Designing a minibinder for the NLRP13 pyrin domain

A tryptophan marks one end of the binding site on the pyrin domain of human NACHT, LRR and PYD domains-containing protein 13 (NLRP13). From it runs a helical surface of leucines, a proline and several glutamates. Every structure and binding outcome here is computed, not measured.

Target sequence: MNFSVITCPNGGTNQGLLPYLMALDQYQLEEFKLCLEPQQLMDFWSAPQGHFPRIPWANLRAADPLNLSFLLDEHFPKGQAWKVVLGIFQTMNLTSLCEKVRAEMKE

Starting binder, 87 residues: NLLAMGAGGTPEEREERRELLDAMIILNQSLIDIAEFRIGRHQDIVRNSGSREERESARREVEANEAALRAAEAELQRVMAAAARAQ

The predicted pose of the binder on its target:
Amino acid sequence: MNFSVITCPNGGTNQGLLPYLMALDQYQLEEFKLCLEPQQLMDFWSAPQGHFPRIPWANLRAADPLNLSFLLDEHFPKGQAWKVVLGIFQTMNLTSLCEKVRAEMKE
Amino acid sequence: NLLAMGAGGTPEEREERRELLDAMIILNQSLIDIAEFRIGRHQDIVRNSGSREERESARREVEANEAALRAAEAELQRVMAAAARAQ
């Protein structure tokens, strides 16, 4: 399925995450995956109508950055995966990546 | 507030409360895992970095994550106690 006409910036879709996930080294990727669980649960409580998009740990554990980008696109409402990624990068103190992600979300 | 509402209500309300309690258990277990991972990473920086500024920052991260670990452990105990009472 292709995107329909989406005129919004990247903040209105979940596309474009892969380069930022590829920037993580092995330990950072593992930390990112650990941080996804509480971030998903926080979004669940804040927006209960979307309460089943949780990515199972079995799917996360072995995911490479490409597969992870597909999982994020599949399991979060459009635009929300960017916010999740930014939030996790902030807790990981990845300042340069945060700046790049914020710039993408402004567009 | 679902924890505070008690056991009354419809089957749907009881199921929602069960889902909330389960989510809170998973949340706090995840926060424990994150804190432990970060403590280990930052302790390694404290031991191995040649930069005084980097070591001091890592020490602060260890302390912050030890506090986060204690908070998550305490909350997990409270949630598990609530789940046991709801049984």

The binder meets the target with its second helix. Each trial makes two replacements in the parent sequence, meaning the best design so far.

Trial 1. Problem: Binder Leu20 rests on target Trp45, and binder Leu27 on target Pro38 and Leu41. Would arginine in place of Leu20 and aspartate in place of Leu27 give a better binder? Solution: No, a far worse one is predicted, and the parent sequence stays. No reliable binding pose emerges, plausibly because both replacements bring charge against nonpolar surface.

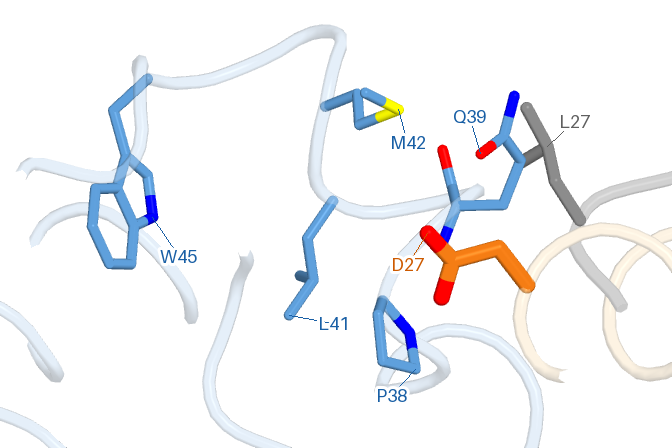
Aspartate (orange) in place of binder Leu27 (gray), with target residues including Pro38, Leu41 and Met42 in blue. In every panel, a dashed line is a polar contact in that particular model; only those that persist from model to model count as bonds in the text.

Trial 2. Problem: Binder Ala23 grazes target Leu41 and Trp45, while binder Phe37 lies across target Glu30, Glu31 and Leu34. Is methionine in place of Ala23, with asparagine in place of Phe37, worth making? Solution: Probably not; binding is predicted to fall steeply. The complex is too uncertain to show contacts, but small, polar asparagine probably cannot cover the surface the ring did.

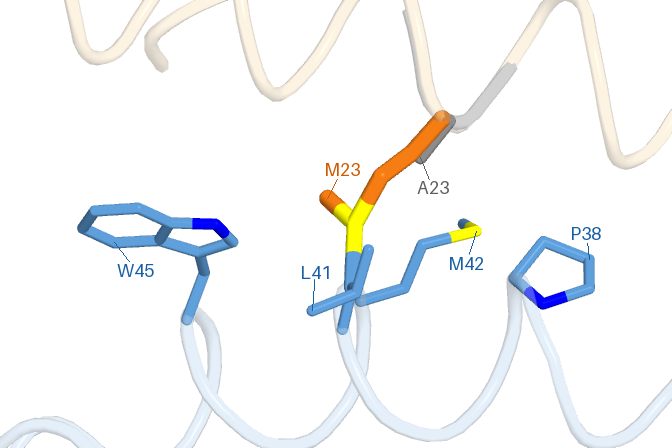
Methionine in place of binder Ala23, with target Pro38, Leu41, Met42 and Trp45.

Trial 3. Problem: Binder Glu19 has no steady target contact, and binder Ser30 sits against target Glu37 and Pro38. Would phenylalanine in place of Glu19 and tyrosine in place of Ser30 improve the binder? Solution: Probably not; it looks far worse in the prediction. The binder finds no convincing position, and tyrosine may crowd a spot where the helices approach closely.

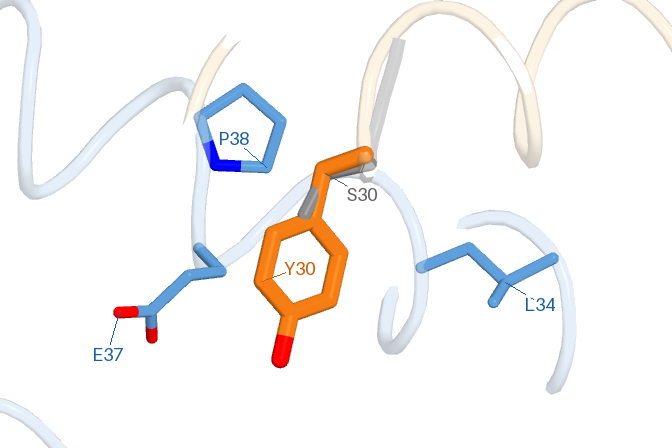
Tyrosine in place of binder Ser30, with target Leu34, Glu37 and Pro38.

Trial 4. Problem: Binder Leu27 touches target Pro38 and Leu41, and binder Ser30 touches target Glu37 and Pro38. Will a variant with arginine in place of Leu27 and methionine in place of Ser30 bind worse? Solution: Yes, it is expected to bind much worse. No dependable pose remains. Burying a charge at 27 could be costly, as could added bulk at 30.

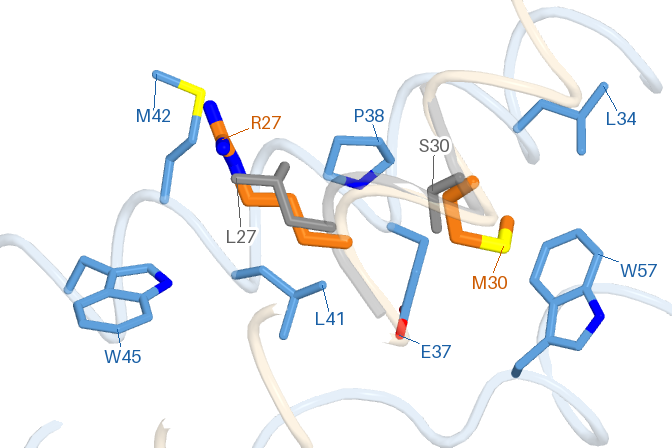
Arginine in place of binder Leu27 and methionine in place of Ser30, with target Glu37, Pro38 and Leu41.

Trial 5. Problem: Binder Ile26 leans on target Glu37 and Leu41, and binder Arg41 forms a salt bridge with target Glu31. Do alanine in place of Ile26 and isoleucine in place of Arg41 leave the target bound more firmly? Solution: No, far less firmly, as modelled. The binder's placement becomes uncertain, perhaps because it gives up packing and a charge pair together.

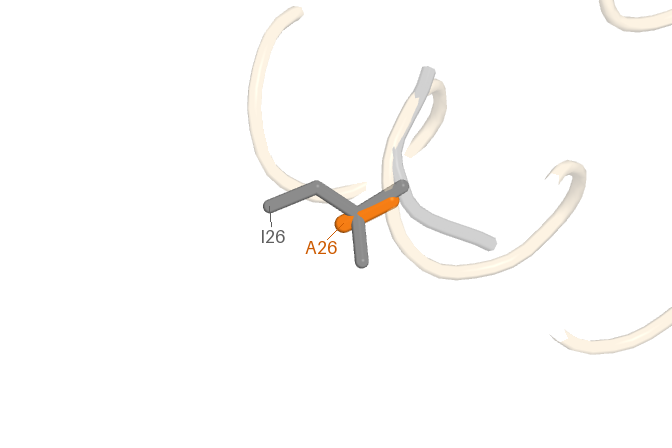
Alanine in place of binder Ile26, with no target residue drawn.

Trial 6. Problem: Binder Ile26 contacts target Glu37 and Leu41, while Val62, on the binder's third helix, has no steady target contact. True or false: glutamate in place of Ile26 and isoleucine in place of Val62 change binding very little. Solution: False; predicted binding improves, and this variant becomes the parent sequence. Glu26 still touches target Leu41 and adds a salt bridge to target Arg54. That pairing is the likelier cause, since Ile62 makes no lasting target contact, although neither replacement is tested alone.

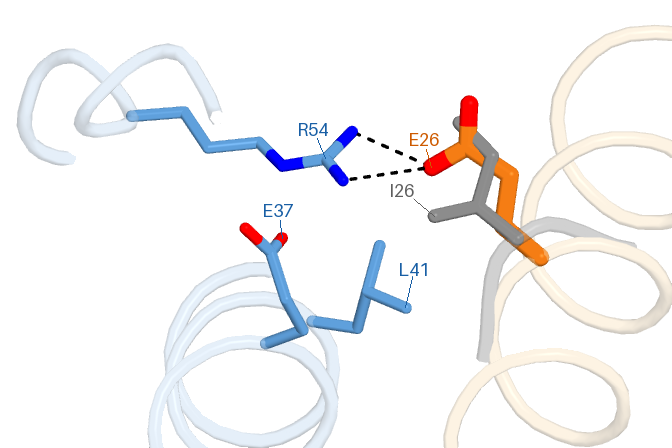
Glutamate in place of binder Ile26, with target Glu37, Leu41 and Arg54.

Trial 7. Problem: Binder Ser30 touches target Pro38. Binder Arg38 forms a salt bridge with target Glu31 and hydrogen bonds to the backbone and side chain of target Thr91. Would asparagine in place of Ser30 and aspartate in place of Arg38 give a better binder? Solution: No, a much worse one is predicted. No trustworthy pose results. Aspartate is probably too short to reach Thr91 and may be repelled by Glu31.

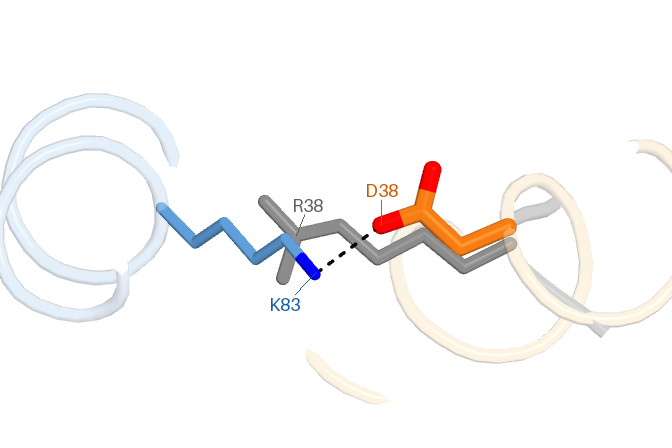
Aspartate in place of binder Arg38, with target Lys83.

Trial 8. Problem: Binder Ser30 rests on target Pro38, and binder Asp33 just brushes target Leu34. Is phenylalanine in place of Ser30, with leucine in place of Asp33, worthwhile? Solution: Probably not; binding is predicted to fall. Phe30 meets target Glu37 and Pro38, but Leu33 has no steady target partner, and binder Leu31 loses its contact with Pro38. The ring may be wedging the helices apart.

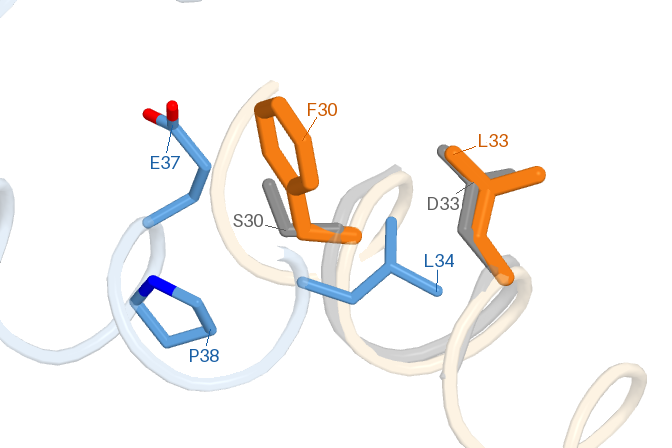
Phenylalanine in place of binder Ser30 and leucine in place of Asp33, with target Leu34, Glu37 and Pro38.

Trial 9. Problem: Binder Leu20 lies on target Trp45, and binder Arg41 pairs with target Glu31. Would phenylalanine in place of Leu20 and threonine in place of Arg41 make the binder better? Solution: Probably not; its computed binding looks far worse. The two proteins adopt no clear arrangement. Phenylalanine should suit a tryptophan neighbour, so suspicion falls on the lost arginine.

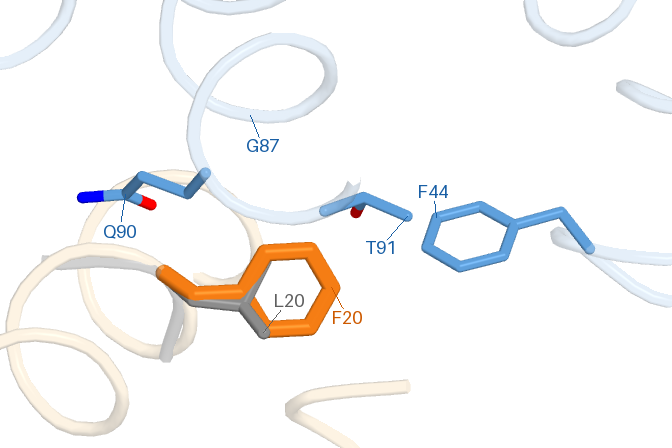
Phenylalanine in place of binder Leu20, with target Phe44, Gly87, Gln90 and Thr91.

Trial 10. Problem: Binder Leu20 and Ala23 both touch target Trp45. Will a variant with tyrosine in place of Leu20 and methionine in place of Ala23 bind worse? Solution: No, it is predicted to bind better, and both replacements join the parent sequence. Tyr20 stays on Trp45, and Met23 spans target Leu41 and Trp45, although binder Ser30 eases off target Pro38. The larger side chains probably cover this nonpolar patch more fully. Methionine's presence here suggests that asparagine at 37 is the trouble in trial 2.

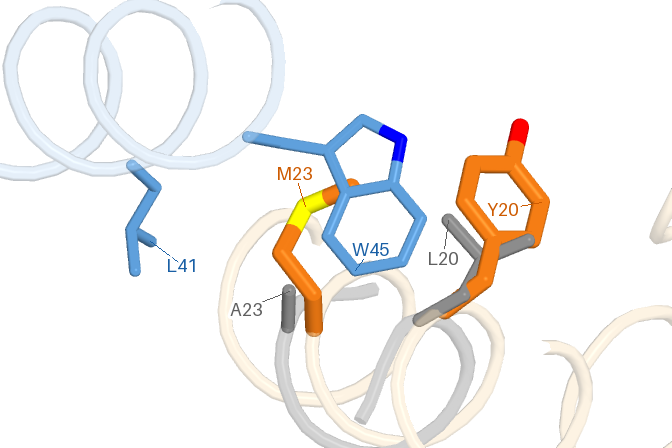
Tyrosine in place of binder Leu20 and methionine in place of Ala23, with target Leu41 and Trp45.

Trial 11. Problem: Leu2, on the binder's first helix, has no steady target contact, and binder Arg41 now lies against target Tyr27. Do tryptophan in place of Leu2 and glutamine in place of Arg41 leave the target held more firmly? Solution: No, much less firmly, by prediction. The pose cannot be trusted. As in trials 5 and 9, losing a positive charge beside the target's glutamates is a plausible cause.

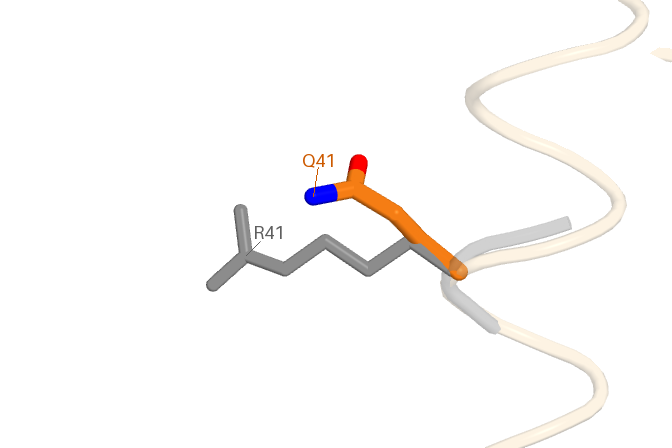
Glutamine in place of binder Arg41, with no target residue drawn.

Trial 12. Problem: Binder Tyr20 contacts target Trp45, and binder Arg38 links target Glu31 and Thr91. True or false: tryptophan in place of Tyr20 and serine in place of Arg38 change binding very little. Solution: False; predicted binding deteriorates. Trp20 still meets Trp45, while Ser38 makes a hydrogen bond to Glu31. Losing the salt bridge and the bonds to Thr91 probably explains the decline.

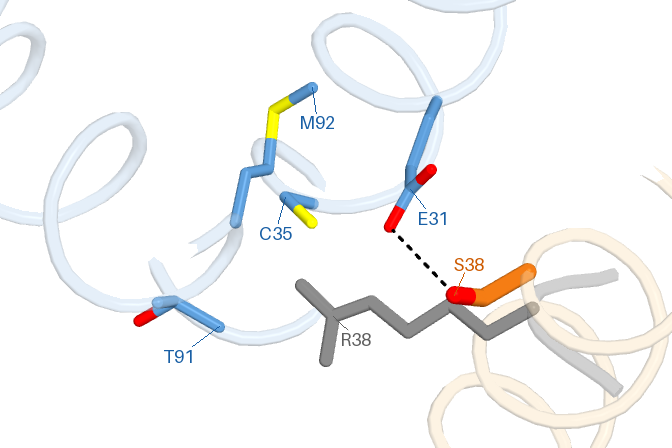
Serine in place of binder Arg38, with target Glu31, Cys35, Thr91 and Met92.

Trial 13. Problem: Binder Glu26 touches target Leu41 and pairs with target Arg54, while binder Ser30 skims target Glu37 and Pro38. Would isoleucine in place of Glu26 and methionine in place of Ser30 give a better binder? Solution: No, a far worse one is expected. No credible pose is found. The starting binder docks with Ile26, so crowding at 30 probably adds to the cost of the missing salt bridge.

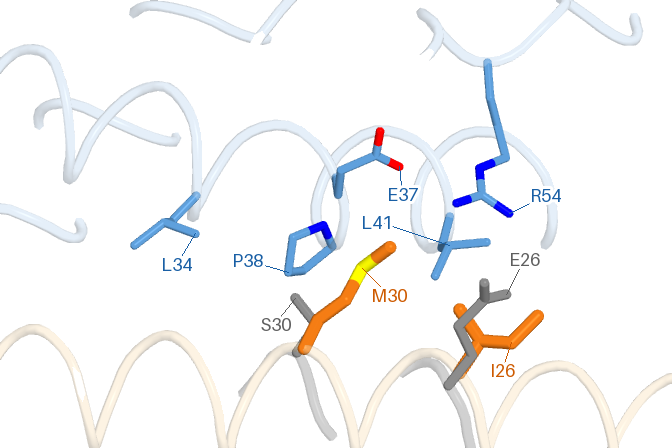
Isoleucine in place of binder Glu26 and methionine in place of Ser30, with target Glu37, Pro38, Leu41 and Arg54.

Trial 14. Problem: Binder Ile34 nestles against target Leu34, Cys35 and Pro38, while Ala58, on the binder's third helix, has no steady target contact. Is leucine in place of Ile34, with serine in place of Ala58, worth making? Solution: Probably, yes. A gain in binding is predicted, and both replacements are kept. The new leucine contacts target Leu34 and Cys35 but not Pro38, onto which binder Ser30 settles again. Ser58 has no steady target partner. Leucine's different branching may seat the helix better, but the contacts alone do not explain the gain.

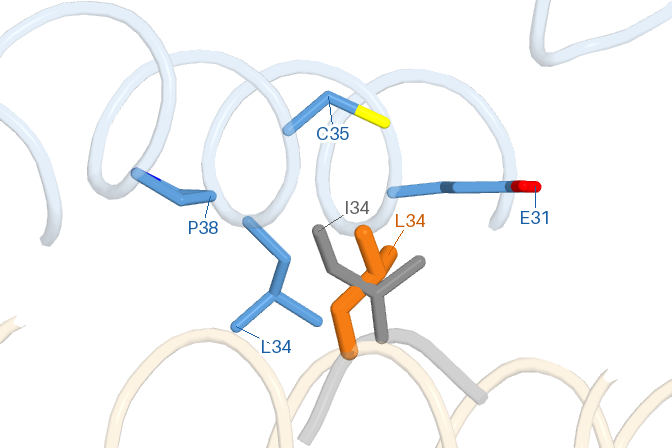
Leucine in place of binder Ile34, with target Glu31, Leu34, Cys35 and Pro38.

The best design carries Tyr20, Met23, Glu26, Leu34, Ser58 and Ile62. Its interface is modelled with confidence, and it is predicted to bind far better than the start.

Final sequence: NLLAMGAGGTPEEREERREYLDMMIELNQSLIDLAEFRIGRHQDIVRNSGSREERESSRREIEANEAALRAAEAELQRVMAAAARAQ

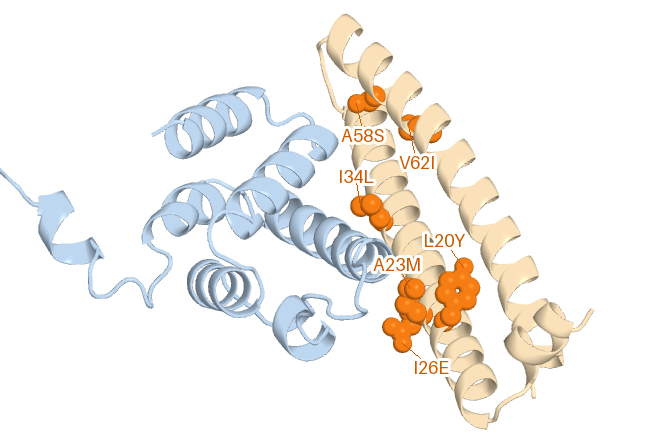
The final complex, with the target pale blue, the binder pale orange and side chains that differ from the start as orange spheres.

The predictions favor a binder helix with a nonpolar face: tyrosine at 20 on target Trp45, methionine at 23 on target Leu41, Phe44 and Trp45, and leucines at 27 and 31 around target Pro38. The face continues with leucine at 34 on target Leu34 and Cys35, and phenylalanine at 37 across target Tyr27, Glu30, Glu31 and Leu34.

They also favor binder arginines at 38 and 41, both paired with target Glu31, with Arg38 bonding to target Thr91 as well. Glutamate at 26 is less clear-cut: it pairs with target Arg54 in earlier models, but in the final one lies near the like charge of target Glu37.

The predictions argue against charge at binder positions 20 and 27, side chains larger than serine at 30, and loss of the ring at 37 or either arginine. Because every trial pairs two replacements, each of these preferences remains an inference.